User: This nanobody is designed against a RelE/ParE family toxin from Streptosporangiales. How does it sit?

Target: MSDEEAGLWPVVPSEIVSDTLADPKASPEVFSAVAALTVEICENPWLVGSDHLGEDPDWREIIIPKGYGIAEYRINRADHNVILTRIVLF

Starting nanobody: QVQLVESGGGLVQPGGSLRLSCAASRSISIFEYVGWYRQAPGKERESVASHKSNGTTDYADSVKGRFTISRDNAKNTVYLQMNSLKPEDTAVYYCTTFSRKRWSVSWGQGTQVTVSS

Structure prediction before any mutation:
Amino acid sequence: MSDEEAGLWPVVPSEIVSDTLADPKASPEVFSAVAALTVEICENPWLVGSDHLGEDPDWREIIIPKGYGIAEYRINRADHNVILTRIVLF
Amino acid sequence: QVQLVESGGGLVQPGGSLRLSCAASRSISIFEYVGWYRQAPGKERESVASHKSNGTTDYADSVKGRFTISRDNAKNTVYLQMNSLKPEDTAVYYCTTFSRKRWSVSWGQGTQVTVSS
């Protein structure tokens, strides 16, 4: 097993994000859009469409595909993962 | 709590123009995101246009080149200029804001736009 074969940044949802996505109000279309976003983050967390928050380039905010909402995530270089910290759905 | 009030909707003939306004009860400079959504009867609500605090705008493919979103922070108002209107633009239009500080979304009550001969 090599880091090159994994090459990816696992995306871990916070407890609050997991709860939001488990809510029946989150339609299958919303769930699919968030899943697509996590795939993009997983491949390269420093997405061109994301904005970093303040001076920290590893704390990011991005519009969920198709405008379903906004996701906030933190790139954890020490553990080589990404924490999806908050989402808000429109 | 932010209150949003849309105005400027109405009945217009195809090819016509309307400008929607969305007045906010608080300074809109605090919102990282403002946007317009629409919902036609029997259809899902869809994003029309968005304006981020950094000046970035985005538009649904169906309205690009015809609609322009803008914000006037001094007047606490978000605008949607709609040109070359088509019958398929008929919908209730909602403005929305996102506050990062509050981590919250606010919606207006909507304004009806009807494009018909």
């Amino acid at each position: 097993m090599s880091d090159e074969e994994a090459g990816l940044w696992p995306v871990v949802p916070s407890e609050i994000v997991s709860d939001t996505l488990a809510d029946p109000k989150a339609s299958p279309e919303v769930f699919s859009a968030v899943a697509a976003l996590t795939v993009e983050i997983c491949e390269n967390p420093w997405l061109v469409g994301s904005d970093h928050l303040g001076e920290d380039p590893d704390w990011r905010e991005i519009i969920i595909p198709k405008g379903y909402g906004i996701a906030e995530y933190r790139i954890n270089r020490a553990d080589h993962n990404v924490i999806l910290t908050r989402i808000v759905l429109f | 709590q932010v209150q949003l009030v849309e105005s400027g909707g109405g009945l217009v003939q195809p090819g016509g123009s309307l400008r929607l306004s969305c007045a906010a009860s608080r300074s809109i400079s605090i919102f990282e995101y403002v946007g317009w959504y629409r919902q036609a009867p029997g259809k899902e609500r869809e994003s029309v246009a968005s304006h981020k605090s950094n000046g970035t705008t985005d538009y649904a493919d169906s309205v690009k080149g015809r609609f322009t979103i803008s914000r006037d922070n001094a007047k606490n108002t978000v605008y949607l200029q709609m040109n070359s209107l088509k019958p398929e633009d008929t919908a209730v239009y909602y403005c929305t804001t996102f506050s990062r500080k509050r981590w919250s979304v606010s919606w207006g009550q909507g304004t009806q736009v009807t494009v018909s001969s």

Advisor: All structures and binding outcomes here are computed, not measured. Numbering runs sequentially along each chain.

The binder's Tyr33, Phe98, Trp103, Val105 and Trp107 cover a hydrophobic patch formed by target Ile63, Ile70, Val88 and Phe90. In CDR2, Lys52 and Asn54 hold target Asp51, while CDR3's Arg100 forms salt bridges with target Glu61 and Glu72. This design is our initial reference, and any mutant that beats the reference replaces it.

User: Is it predicted to bind better or worse with histidine in place of Tyr33, tyrosine in place of Phe98, lysine in place of Arg100 and isoleucine in place of Val105?

Advisor: Far worse, by prediction. No reliable binding position emerges. Three mutations alter the cover over the hydrophobic patch and the fourth alters the salt-bridging residue, so none can be singled out.

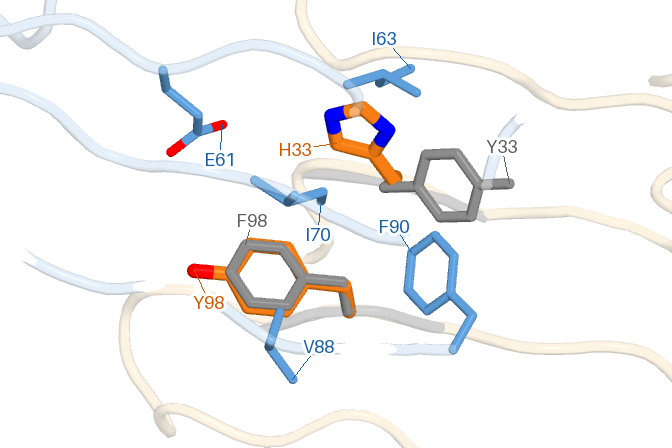
Tyr98 and His33 overlaid on the reference pose near target Ile63, Ile70 and Phe90, with old side chains gray, new ones orange and target residues blue. Throughout, dashed lines are the polar contacts of just the one model drawn; some don't hold up in repeat predictions, and the text doesn't count them.

User: Would serine in place of Glu32 tighten or loosen the modelled grip?

Advisor: Tighten it, in the model. Both side chains only graze target Glu61, but serine removes a negative charge beside that acid, which plausibly eases repulsion. The binder's Lys52 also gains a hydrogen bond to the backbone of target Gly49. This becomes the reference.

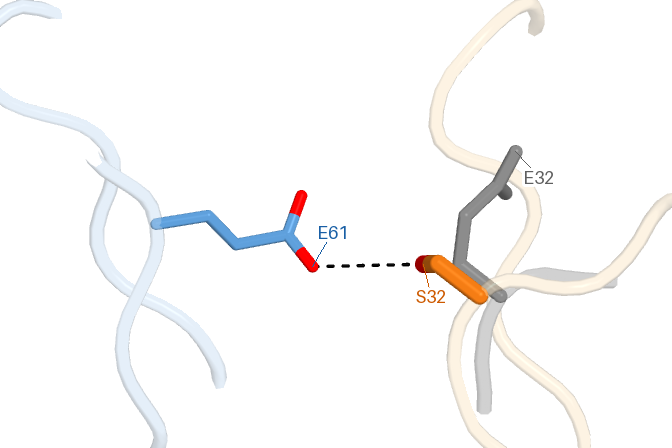
Serine in place of Glu32, beside target Glu61.

User: Is aspartate in place of both Ser32 and Asn54, methionine in place of Lys52 and glutamate in place of Trp103 an upgrade or a downgrade?

Advisor: A large predicted downgrade, with no convincing complex. The mutant gives up its salt bridge to target Asp51 and the ring against target Val88. It also brings three acids toward an already acidic surface, probably compounding the damage.

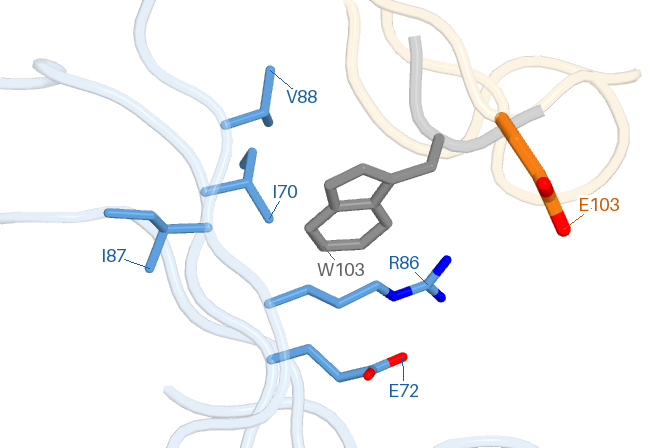
Glu103 overlaid on the reference pose near target Glu72, Arg86 and Val88.

User: Better or worse with aspartate in place of Ser32, histidine in place of Tyr33, glutamate in place of Lys52 and phenylalanine in place of Trp103?

Advisor: Much worse, apparently, as the model cannot place it reliably. Reversing the charge that pairs with target Asp51 is a natural suspect, though both ring swaps also disturb packing positions.

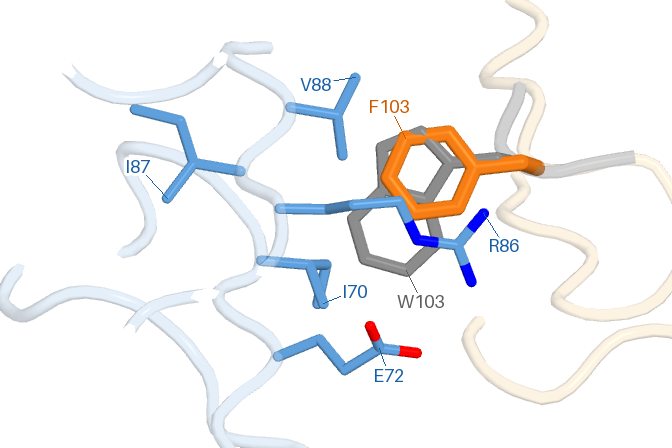
Phe103 overlaid on the reference pose near target Glu72, Arg86 and Val88.

User: What happens to the grip with serine in place of Asn54, arginine in place of Lys101 and tyrosine in place of both Phe98 and Trp103?

Advisor: It is predicted to tighten, so all four carry forward. Tyr103 loses tryptophan's contact with target Ile87, but still packs against target Glu72, Arg86 and Val88 and adds a hydrogen bond to Glu72. Ser54 and Tyr98 preserve their predecessors' contacts, and position 101 stays uninvolved. Elsewhere, Tyr33 leaves target Ile70 and Val105 leaves target Val88. The new bond may help, but its effect is not isolated.

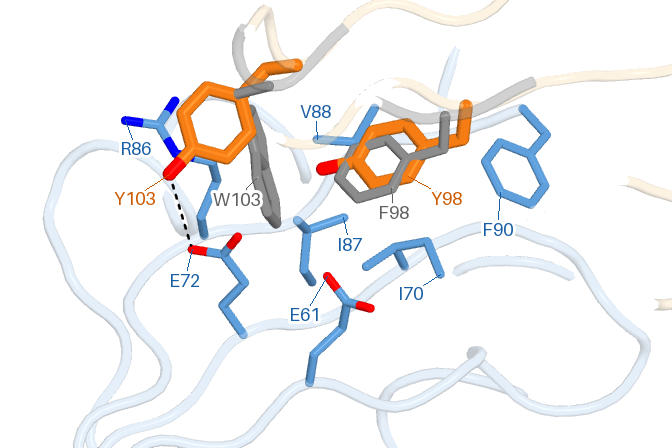
Tyr103 and Tyr98 near target Ile70, Glu72, Arg86 and Val88.

User: Upgrade or downgrade: serine in place of Tyr33, tyrosine in place of Arg100, asparagine in place of Tyr103 and leucine in place of Val105?

Advisor: A steep downgrade is expected, and no dependable pose appears. Two packing rings and the salt bridge to target Glu61 go at once, likely leaving too little to anchor the loops.

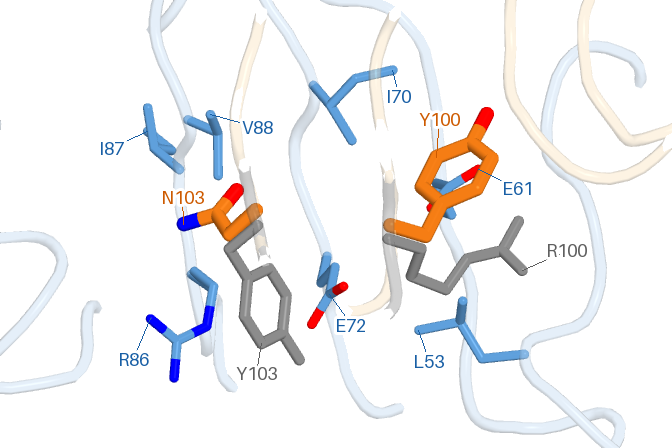
Asn103 and Tyr100 overlaid on the reference pose near target Glu61, Glu72 and Val88.

User: Is it expected to bind better or worse with just leucine in place of Val105?

Advisor: Far worse, the prediction says. Leucine still touches target Phe90, but Tyr103 loses target Val88 and Lys52 loses target Ile63. The longer side chain may nudge the binder out of its close fit.

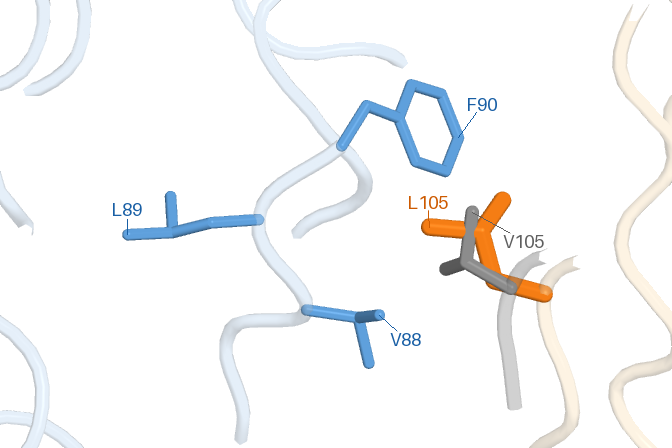
Leucine in place of Val105, near target Val88, Leu89 and Phe90.

User: Would arginine in place of both Ser32 and Ser54, phenylalanine in place of Tyr33 and serine in place of Arg100 tighten or loosen the predicted grip?

Advisor: Loosen it greatly, in the model, which finds no trustworthy arrangement. Arginine might seem suited to this acidic surface, but two small residues become bulky while the salt bridge to target Glu61 disappears. Their separate effects are unclear.

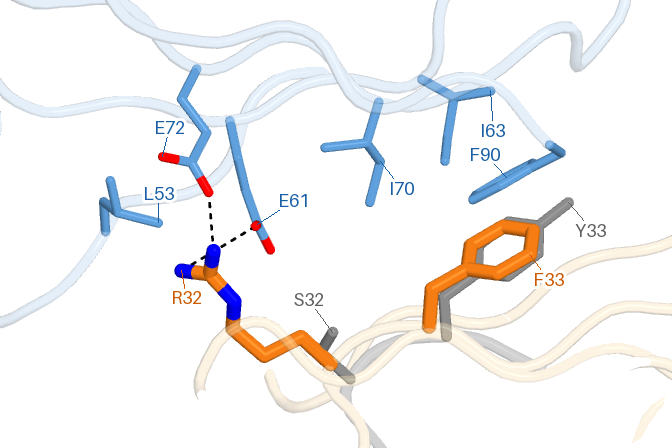
Phe33 and Arg32 near target Glu61, Ile63 and Phe90.

User: Is phenylalanine in place of both Ser32 and Tyr103, asparagine in place of Ser54 and glutamate in place of Tyr98 an upgrade or a downgrade?

Advisor: A major computed downgrade, without a credible pose. Glu98 would put a charge against target Ile70, Val88 and Phe90, and Phe103 lacks the hydroxyl for target Glu72. Asn54 is less suspect, since it bonded to target Asp51 earlier.

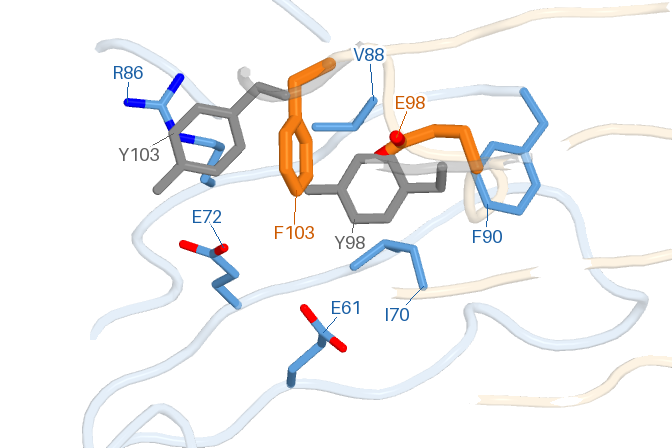
Phe103 and Glu98 overlaid on the reference pose near target Ile70, Glu72 and Val88.

User: Better or worse with glycine in place of Ser54?

Advisor: Worse, as modelled. Serine hydrogen-bonds to target Asp51, whereas glycine has no side chain and makes no lasting contact. That suggests the bond is useful.

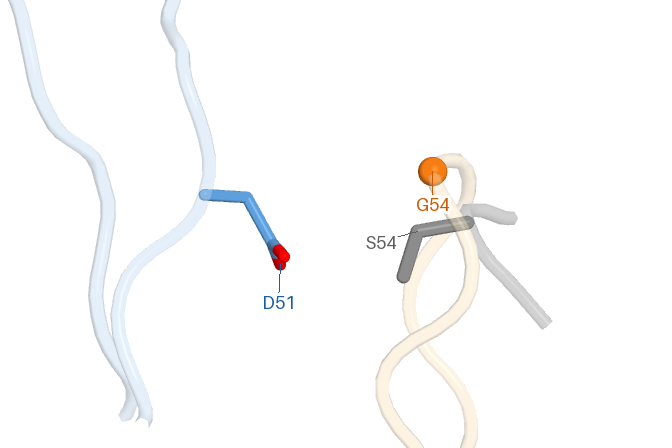
Glycine in place of Ser54, beside target Asp51.

User: Is the computed grip tighter or looser with tyrosine in place of Ser32, histidine in place of Ser54, serine in place of Tyr98 and phenylalanine in place of Arg100?

Advisor: Much looser, by prediction, with no settled placement. Ser98 is probably too small to cover the hydrophobic patch, and Phe100 offers target Glu61 no polar partner. The other two mutations may contribute.

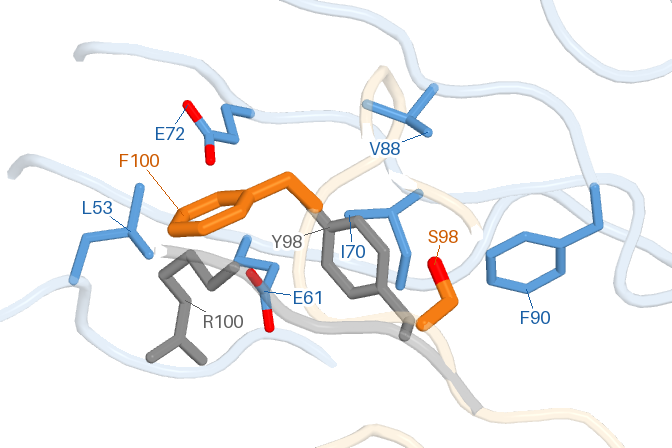
Phe100 and Ser98 overlaid on the reference pose near target Leu53, Glu61 and Ile70.

User: Is arginine in place of Ser54, on its own, an upgrade or a downgrade?

Advisor: A predicted downgrade. Despite its opposite charge, arginine only brushes target Asp51, and serine's hydrogen bond is lost. Reaching the acid with suitable geometry seems to matter more here than charge.

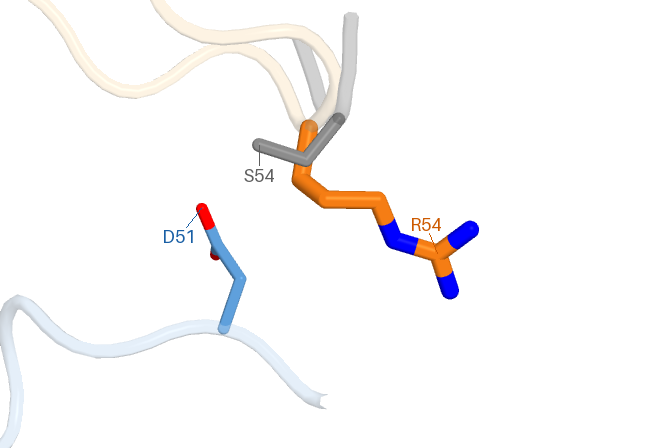
Arginine in place of Ser54, beside target Asp51.

User: Is it predicted to bind better or worse with aspartate in place of Arg102?

Advisor: Better, in the prediction, making this the reference. Neither residue touches the target consistently, so the contacts do not explain the gain.

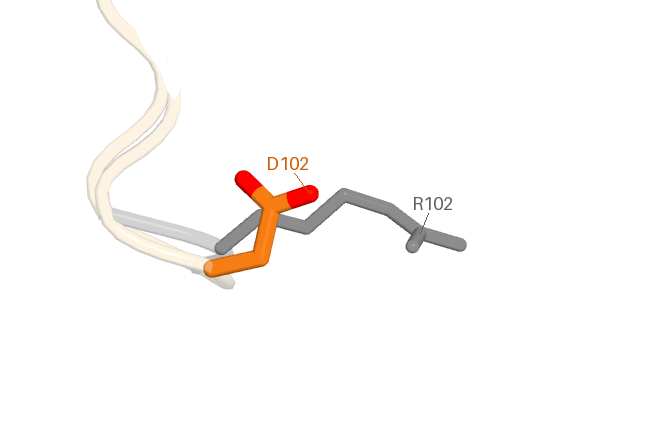
Aspartate in place of Arg102, with no target residue close enough to draw.

User: Would methionine in place of Arg100 tighten or loosen the modelled grip?

Advisor: It is expected to loosen it sharply, leaving no reliable pose. Arginine packs against target Leu53 and pairs with target Glu61. Methionine could supply the packing but not the polar link, which suggests Glu61 needs a partner.

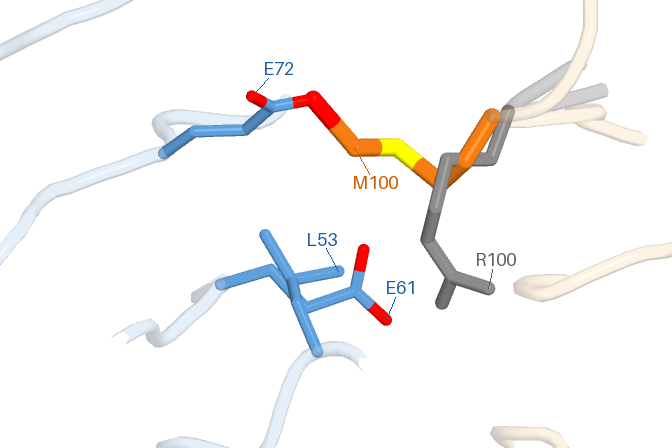
Methionine in place of Arg100, near target Leu53, Glu61 and Glu72.

User: Upgrade or downgrade: valine in place of Ile28, arginine in place of Lys52, serine in place of Thr56 and asparagine in place of Arg100?

Advisor: A computed upgrade, and the new reference. Asn100 keeps the packing on target Leu53 and replaces the salt bridge to target Glu61 with a hydrogen bond, so positive charge appears dispensable there. Arg52 retains lysine's contacts with target Gly49, Asp51 and Ile63. Ser56 now skims Asp51, and position 28 remains out of contact. No single mutation can take the credit.

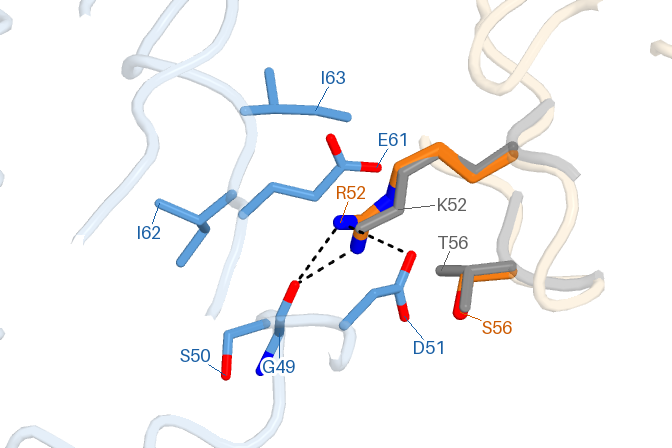
Arg52 and Ser56 near target Gly49, Asp51 and Ile63.

User: Better or worse with phenylalanine in place of Ser54?

Advisor: Worse, the model indicates. The ring cannot replace serine's hydrogen bond and hardly meets target Asp51. Asn100 gains packing against target Glu61, apparently too little to compensate.

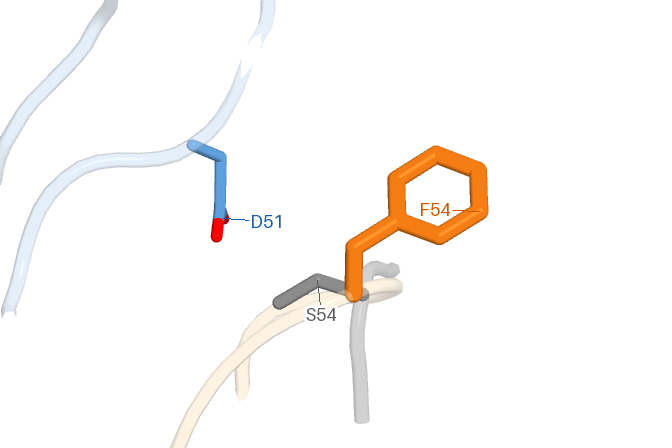
Phenylalanine in place of Ser54, beside target Asp51.

User: Is the expected grip tighter or looser with leucine in place of Tyr33, serine in place of Tyr98, histidine in place of Asn100 and glycine in place of Tyr103?

Advisor: Far looser, by prediction, with no believable complex. Removing three tyrosines together probably strips most of the cover from the hydrophobic patch, and the bond to target Glu72 goes too. The histidine's own effect is unknown.

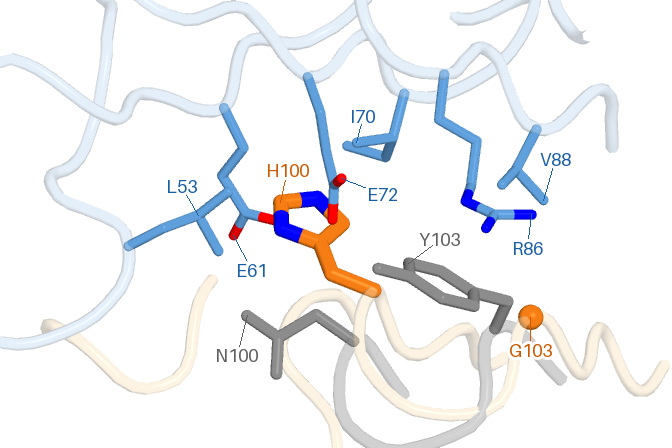
His100 and Gly103 overlaid on the reference pose near target Glu61, Glu72 and Val88.

User: Which design is best overall, and what does this target want?

Advisor: The reference that introduced Arg52 and Asn100 is best, predicted to bind far better than the start and with a confidently modelled interface.

Final nanobody: QVQLVESGGGLVQPGGSLRLSCAASRSVSIFSYVGWYRQAPGKERESVASHRSSGSTDYADSVKGRFTISRDNAKNTVYLQMNSLKPEDTAVYYCTTYSNRDYSVSWGQGTQVTVSS

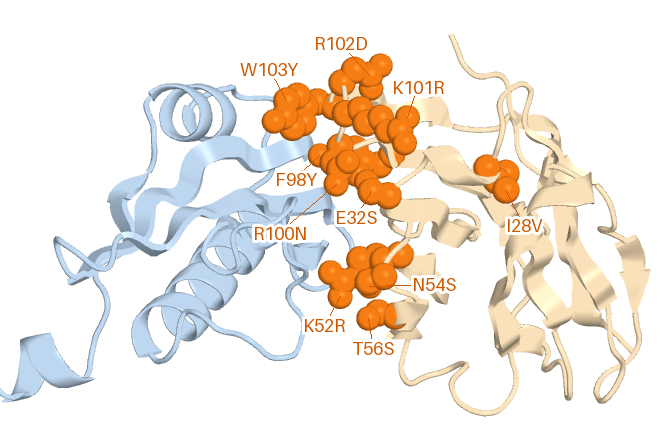
The final complex, with the target pale blue, the binder pale orange and side chains that differ from the start as orange spheres.

The predictions favor aromatic rings at binder positions 33, 98 and 103 over target Ile63, Ile70, Val88 and Phe90, though these were only varied alongside other mutations. A compact valine at 105 and the framework's Trp107 complete the packing on Phe90, while Tyr37 hydrogen-bonds to the backbone of target Gly67.

Around that patch, they favor well-placed partners for the target's acids: lysine or arginine at 52 and serine or asparagine at 54 for Asp51, arginine or asparagine at 100 for Glu61, and tyrosine at 103 for Glu72. Serine is preferred to glutamate at 32, and aspartate to arginine at 102. They argue against leucine at 105, methionine at 100, glycine or bulky residues at 54, and removing several rings at once.